# Tuning a nanobody against an acyl carrier protein

The target was an acyl carrier protein from Microbispora: MDVDALVERINDFIGRHAGHAPESIDTDIFEQGYVSSIFSVNILTWVEKTFGLEVLSEDLRIDNFRTVRSIADFIERKQAASATQ

The starting nanobody, numbered sequentially along its chain, was: QVQLQESGGGLVQAGGSLRLSCAASGRTFIIDEMGWFRQAPGTEREFVAAIRISDDSTYYADSVKGRFTISIDKAKNTVYLQMNSLKPEDTAVYYCAAFEIERTGWLNVYWGQGTQVTVSS

Backbone model:
């Protein structure tokens, strides 16, 4: 998937829950108060359903979800891992 | 570190109501958020509703918005899910979940045993 398209989808998802998209892809959405930590669960569910990925216990680190960039990077890593099987 | 005990499930006719409870015990001070997930046979576990402990902010899945209400009694460390206008599609095992963000960055999810909700037409 094109990285710009992926970022746009993530921004749309966050914006629907926070009321507006983060100011940049490097904005920490938890520390800047955009969303609470419960949003990590929403991100996980959304990623699994939208991209057909399996999130494993080893993936459950807050750093994977702090920013639009980190979420995009996480999705790309999981997609690449699935493709090499 | 955290134990969750669900109650309130059962059989109800379509259009009816049920109230689920989830009591947390153990190291409850580490819990950042609590919520409910559900799973019907042959499907993935799906998010239903959640509440942030610090400020009572709530979230709902679109499929339940306007029909379900999550609330918390912090003195009892108990979260509730009031389910109104129930539909056969709401039939599932409902799981309570508690979420912890460790200072090390790990997300810990604690699950209850599940309680069956069956909505008959």
């Amino acid at each position: 998937m094109d990285v710009d398209a992926l970022v746009e989808r993530i921004n749309d998802f966050i914006g629907r829950h926070a009321g507006h998209a983060p100011e940049s892809i490097d904005t920490d959405i938890f520390e800047q108060g955009y969303v609470s930590s419960i949003f990590s669960v929403n991100i996980l569910t959304w990623v699994e359903k939208t991209f057909g990925l399996e999130v494993l216990s080893e993936d459950l680190r807050i750093d994977n979800f702090r920013t639009v960039r980190s979420i995009a990077d996480f999705i790309e890593r999981k997609q690449a891992a699935s493709a090499t099987q | 570190q955290v134990q969750l005990q669900e109650s309130g499930g059962g059989l109800v006719q379509a259009g009816g109501s049920l109230r689920l409870s989830c009591a947390a015990s153990g190291r409850t001070f580490i819990i950042d958020e609590m919520g409910w997930f559900r799973q019907a046979p042959g499907t993935e576990r799906e998010f239903v509703a959640a509440i942030r402990i610090s400020d009572d902010s709530t979230y709902y899945a679109d499929s339940v918005k306007g029909r379900f209400t999550i609330s918390i009694d912090k003195a009892k460390n108990t979260v509730y899910l009031q389910m109104n206008s129930l539909k056969p599609e709401d039939t599932a095992v409902y799981y309570c979940a508690a979420f912890e963000i460790e200072r090390t960055g790990w997300l810990n999810v604690y699950w209850g045993q599940g309680t069956q909700v069956t909505v008959s037409s």

The structures and binding effects described here may be plausible, but all were computed and none measured.

## 1. Y59L/L107N

The first mutant changed the nanobody's Y59 in CDR2 and L107 in CDR3. Neither had known contacts, since the starting design had no reliable pose on the target.

The double mutant was predicted to bind less avidly and was dropped. It also lacked a dependable pose, so no contacts explained the decline.

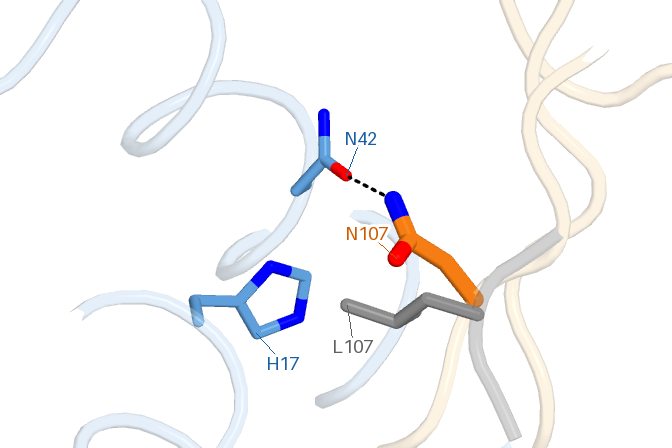
L107N near target H17 and N42, with the old binder overlaid on the new pose; the old side chain is gray, the new one orange and target residues blue. The close-ups each come from a single predicted structure, whose polar contacts are dashed; the text goes by what most predictions agree on, which may be fewer bonds.

## 2. Y59F

This mutation removed just the hydroxyl from Y59, whose partners were still unknown.

For Y59F, the model expected binding to hold about steady, and the starting sequence remained the working design. F59 did settle against the target's V35 and S36, suggesting that a plain aromatic ring could fit beside that loop.

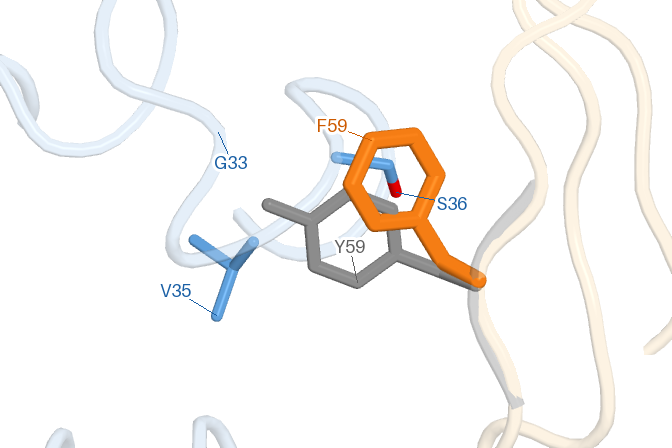
Y59F beside target G33, V35 and S36, with the old binder overlaid on the new pose.

## 3. E33I

The nanobody's E33, in CDR1 and without established contacts, became a hydrophobic isoleucine.

E33I rendered the binder less potent in the prediction and was discarded. Losing the carboxylate may have mattered, but there was no trustworthy pose to show why.

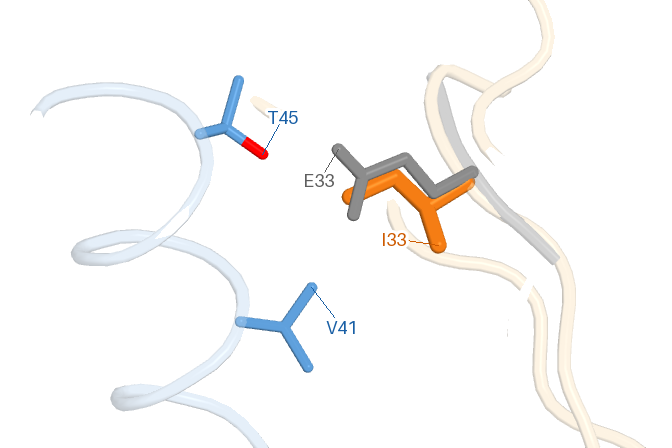
E33I near target V41 and T45, with the old binder overlaid on the new pose.

## 4. R52N

In CDR2, R52, also without known partners, gave way to a shorter, neutral asparagine.

The binder with R52N was expected to bind about as avidly as the working design, which stayed in place. The pose remained uncertain, and the arginine's charge seemed to matter little.

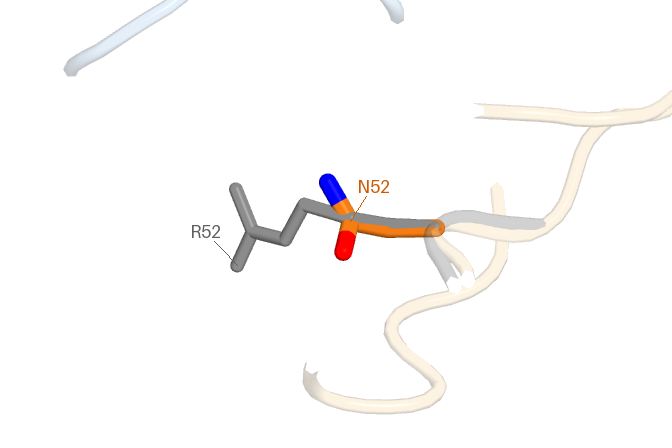
R52N, with the old binder overlaid on the new pose and no target residue close enough to draw.

## 5. A50G

This mutation took the methyl group off A50, another CDR2 residue with no defined contacts.

The model expected binding to fall, so alanine stayed. Glycine can loosen a backbone, though without a reliable pose that explanation was only a guess.

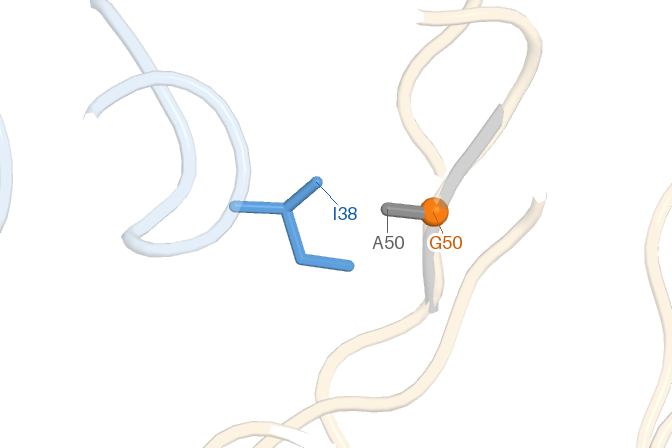
A50G near target I38, with the old binder overlaid on the new pose.

## 6. R52S/L107M

Here R52 shrank to serine while L107 became a flexible, unbranched methionine. Neither original residue had yet been placed against the target.

The pair made the binder more potent in the prediction and became the working design. S52 made no consistent contact. M107 nestled among the target's S40, L60, R61, I62 and F65, and its backbone hydrogen-bonded to that of L60. Methionine's ability to mold itself to a largely hydrophobic patch was a plausible reason, although the two mutations were not tested separately.

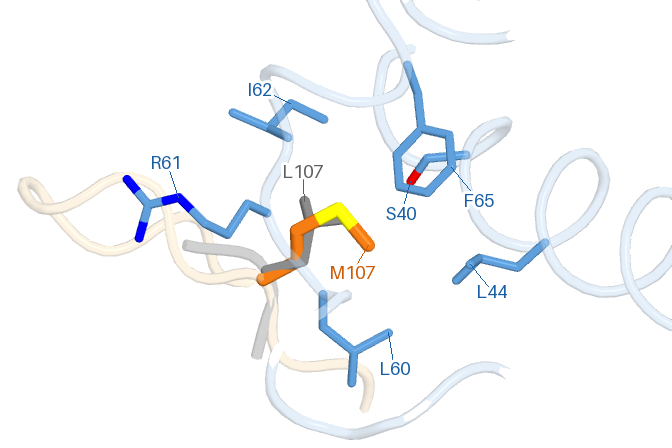
L107M among target S40, L44, L60, R61, I62 and F65.

## 7. G35L

The nanobody's G35, in CDR1, only grazed the target's I38. This mutant gave it a leucine side chain.

With G35L, the binder was predicted to bind less avidly, and glycine was retained. L35 reached the target's V41, but the pose shifted. Binder F99 traded target I38 for S40, Y59 lost its packing on S36, and E33 lost a hydrogen bond to S37. The added bulk probably pushed the partners out of register.

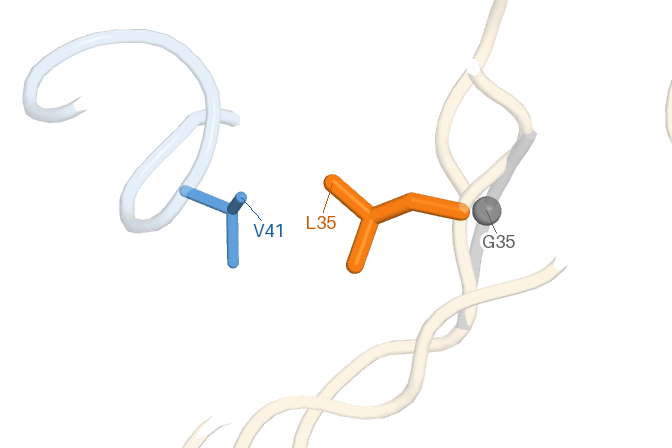
G35L beside target V41, with the old binder overlaid on the new pose.

## 8. Y59W

Y59, which rested on the target's V35 and S36, was enlarged to tryptophan.

The model expected binding to stay roughly level, so the working design did not change. W59 lay against the same two residues, and the larger ring apparently added nothing useful.

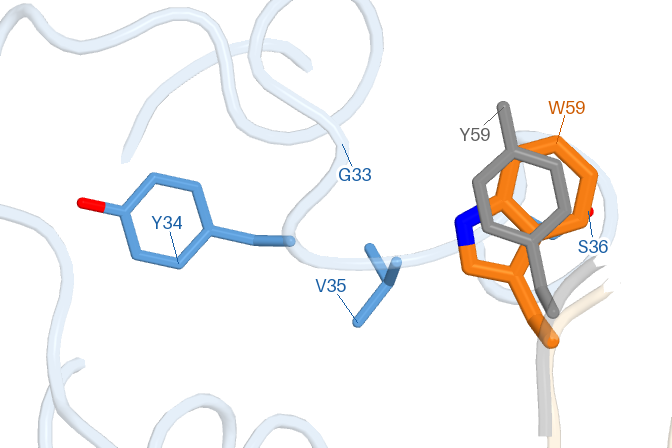
Y59W beside target G33, Y34, V35 and S36.

## 9. I101K

In CDR3, I101 packed against the target's I62. It was replaced with lysine.

I101K weakened the modelled binding and was set aside. K101 still touched I62, but it brought a positive charge close to the target's R66, and the binder's E33 lost its hydrogen bond to S37. Repulsion between like charges was a likely cause.

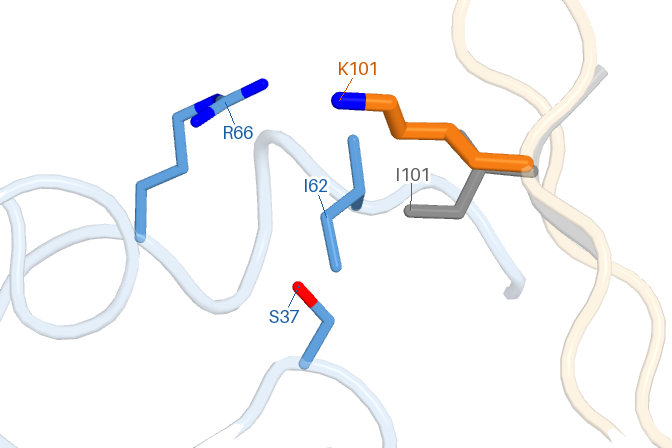
I101K near target S37, I62 and R66.

## 10. W106D

The bulky W106 in CDR3 lay across the target's E58, L60 and R61. This mutant swapped it for a small, negatively charged aspartate.

The resulting binder was expected to bind more avidly, and it became the working design. D106 formed a salt bridge with R61. Pairing with that charge seemed to be worth more than covering this rather polar stretch with a large ring.

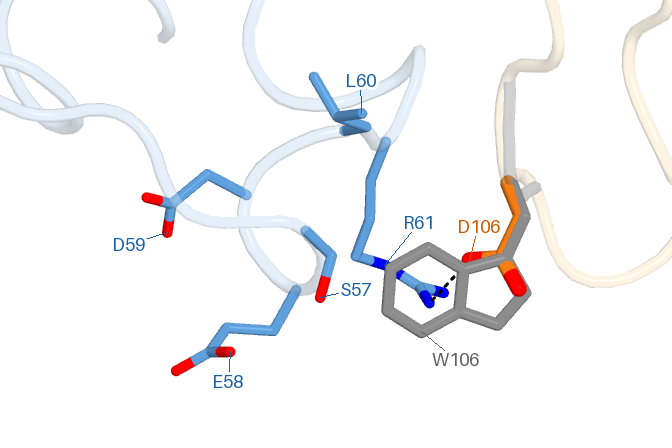
W106D beside the target's S57, E58, D59, L60 and R61.

## 11. E33D/I101Q

E33 hydrogen-bonded to the target's S36 and S37 and to the backbone of S37 and I38, while also packing on S37. It was shortened to aspartate, and I101, still against target I62, became a polar glutamine.

The model expected binding to fall sharply. The mutant no longer had a reliable pose and was dropped. Aspartate may have been too short to reach the backbone, or glutamine a poor partner for I62; the paired change could not distinguish these.

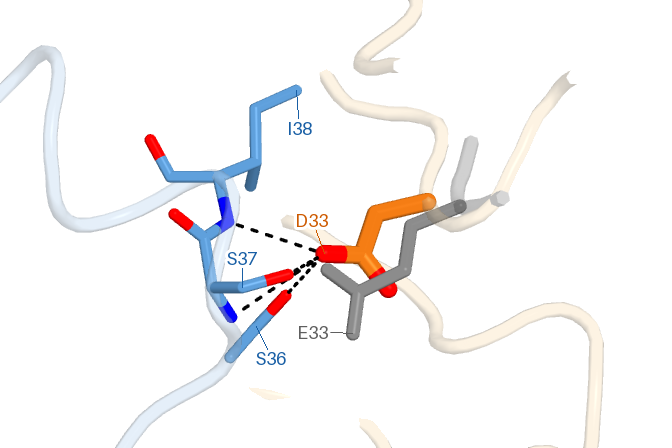
E33D near target S36, S37 and I38.

## 12. G105P

G105 in CDR3 shared a backbone hydrogen bond with the target's I62. Proline replaced it.

G105P left the binder far less potent in the prediction, with no dependable pose, and was rejected. Glycine allows backbone angles that proline's ring forbids, so the loop may have struggled to take its binding shape.

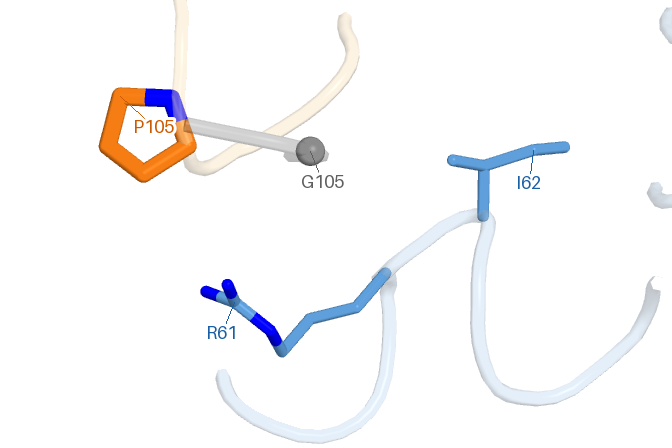
G105P near target R61 and I62, with the mutant overlaid on the earlier design's pose.

## 13. Y59F/V109Y

Y59, now against the target's G33, V35 and S36, again became phenylalanine. In CDR3, V109, which touched target V41, grew into tyrosine.

This binder was predicted to bind more avidly and took over as the working design. F59 kept the same neighbors, while Y109 packed on V41 and L44 and hydrogen-bonded to S40. Elsewhere, binder R45 gained a backbone hydrogen bond to target N42, F47 lost one to N42 along with its I38 contact, and E33 lost its bond to S36.

Tyrosine suited a helix face offering both hydrophobic side chains and a hydroxyl. Since Y59F alone had been neutral, V109Y was the likelier contributor, though that earlier test used a different background.

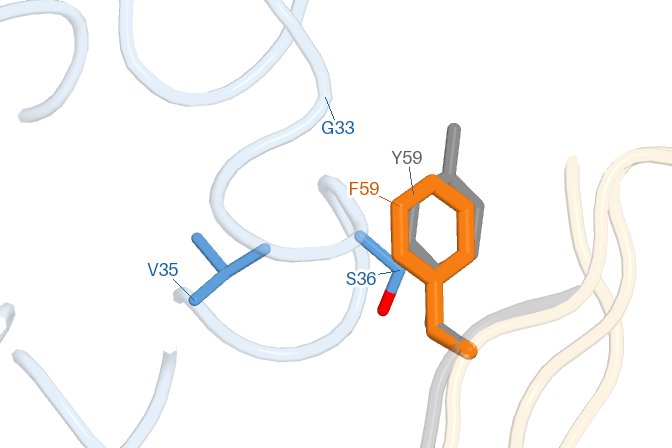
Y59F against target G33, V35 and S36.

## 14. F99L

F99 in CDR3 sat against the target's S37 and I38. It was trimmed to leucine.

For F99L, the model expected binding to rise, and the mutation was carried forward. L99 kept both contacts, and the binder's Y109 now also reached target L60, although E33 lost a hydrogen bond to S37. The smaller side chain may have let CDR3 settle more snugly.

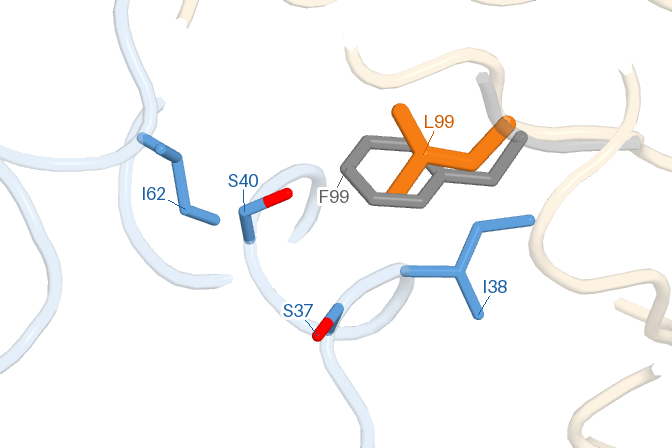
F99L near target S37, I38, S40 and I62.

## 15. M107V/Y109Q

M107 filled the patch formed by target S40, L60, R61, I62 and F65, while Y109 bonded to S40 and packed on V41, L44 and L60. They became valine and glutamine, respectively.

Together, the mutations made predicted binding much weaker and were discarded. V107 kept the backbone bond to L60 but no longer reached S40 or F65, and Q109 touched only V41. Binder E33 regained hydrogen bonds to S36 and S37, which apparently could not offset so much lost packing. Either mutation, or both, could have been responsible.

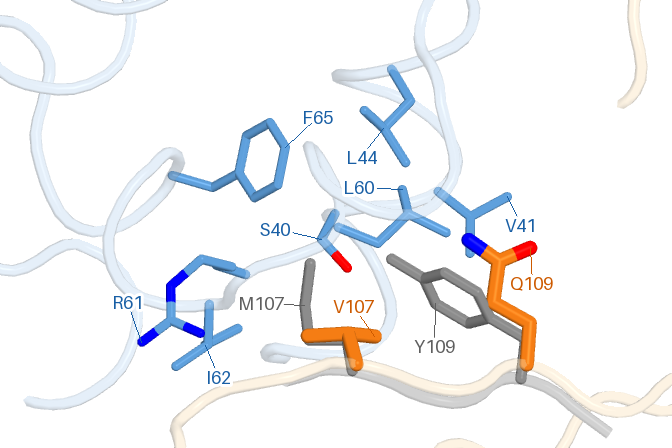
M107V/Y109Q among target S40, V41, L44, L60, R61, I62 and F65.

## 16. A98R/G105P

A98, at the base of CDR3, only brushed the target's I38. It became arginine, while G105, backbone-bonded to target I62, again became proline.

This mutant was expected to bind far less avidly and was not kept. R98 still made little contact, P105 preserved the bond to I62, and E33 gained bonds to S36 and S37. However, binder T104 lost its backbone bond to target R61, M107 left S40, and F47 left F39. Proline alone had been very costly in the earlier prediction, so loop strain seemed likely, with arginine's role unresolved.

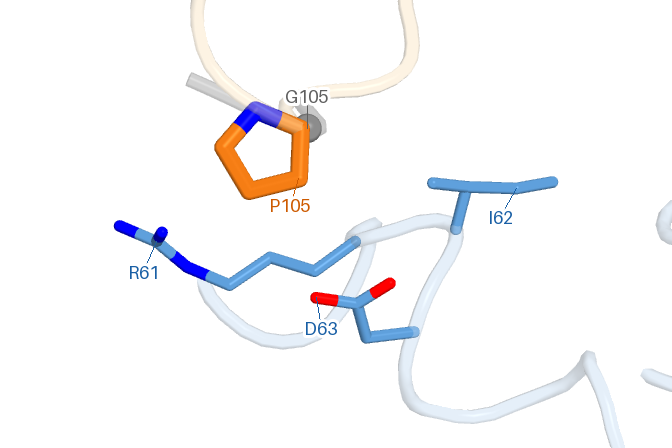
G105P beside target R61, I62 and D63.

## 17. F59L/L99I

F59, against target G33, V35 and S36, became leucine. L99, against target S37 and I38, became its isomer isoleucine.

The model expected binding to fall, and the working design stood. L59 no longer reached G33, and I99 lost S37, while binder E33 exchanged packing on S37 for a hydrogen bond. Both replacements were hydrophobic, so poorer shape matching was a plausible cause, though their effects could not be separated.

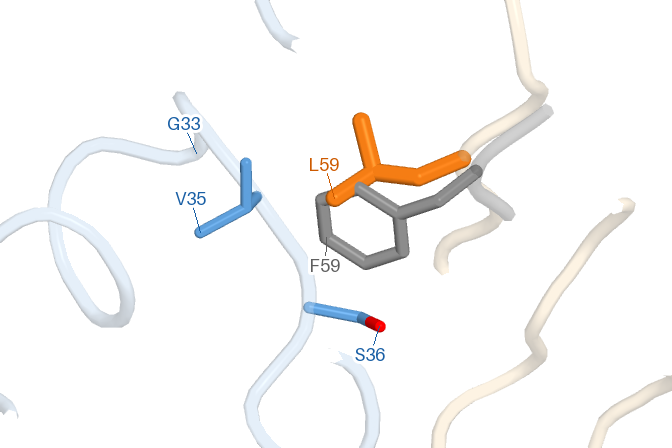
F59L beside target G33, V35 and S36.

## 18. Y109W

Y109, with its hydrogen bond to target S40 and packing on V41, L44 and L60, was enlarged to tryptophan.

Y109W rendered the binder far less potent in the prediction, so tyrosine stayed. W109 packed on S40, V41 and L60 but lost both the hydrogen bond and the L44 contact, while binder E33 regained a bond to S36. The site seemed to reward tyrosine's particular shape and hydroxyl over sheer aromatic area.

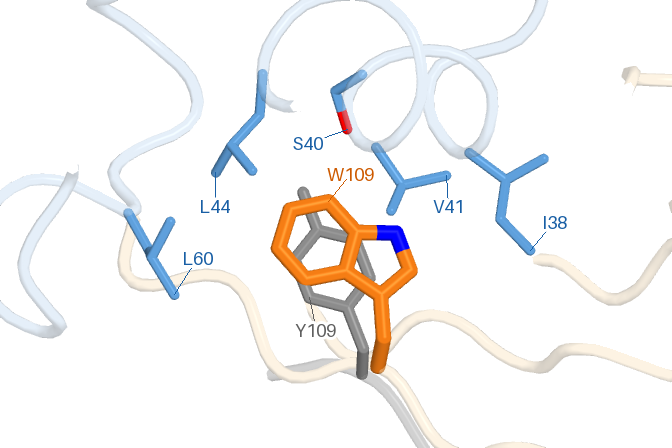
Y109W among target I38, S40, V41, L44 and L60.

## The resulting design and what the target favors

The best design overall was mutant 14, carrying R52S/Y59F/F99L/W106D/L107M/V109Y. It had a confidently modelled interface and was predicted to bind far better than the starting nanobody.

Its sequence was: QVQLQESGGGLVQAGGSLRLSCAASGRTFIIDEMGWFRQAPGTEREFVAAISISDDSTFYADSVKGRFTISIDKAKNTVYLQMNSLKPEDTAVYYCAALEIERTGDMNYYWGQGTQVTVSS

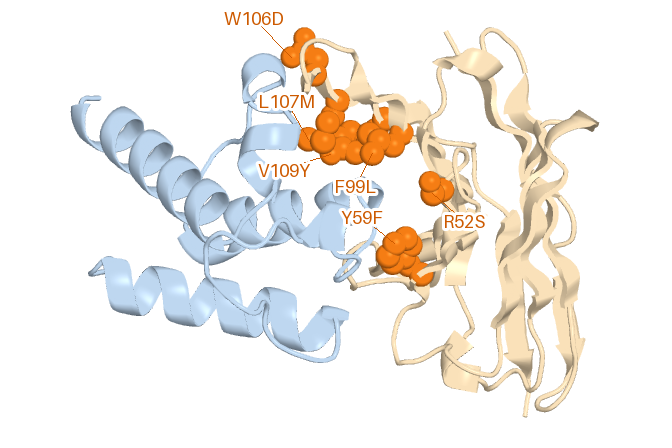
The final complex, with the target pale blue, the binder pale orange and side chains that differ from the start shown as orange spheres.

The predictions favored an interface built largely on CDR3. Binder position 107 suited a long, flexible hydrophobe reaching target S40, L60, I62 and F65, and position 109 a tyrosine that could bond to S40 while covering V41 and L44. An acid at 106 paired with target R61, leucine at 99 fitted S37 and I38, and isoleucine at 101 met I62. The backbone of binder residues 104, 105 and 107 hydrogen-bonded along the target's L60–I62 stretch, with glycine preferred at 105.

Outside CDR3, the predictions favored an aromatic ring at binder position 59, against target V35 and S36, and glutamate at 33, bonded to the backbone of S37 and I38. Its other hydrogen bonds, to S36 and S37, came and went without tracking the outcome. Framework residues, never mutated here, completed the interface: binder F37 met target I38 and V41, F47 met F39, W111 met V41, and E44 formed a salt bridge with K49.

The changes to avoid, according to the predictions, were bulk at binder position 35, proline at 105, a positive charge at 101 near target R66, and tryptophan at 109. Shortening the side chains at 107 and 109 together was also disfavored. Close fit and matched charge appeared to count for more than side-chain size.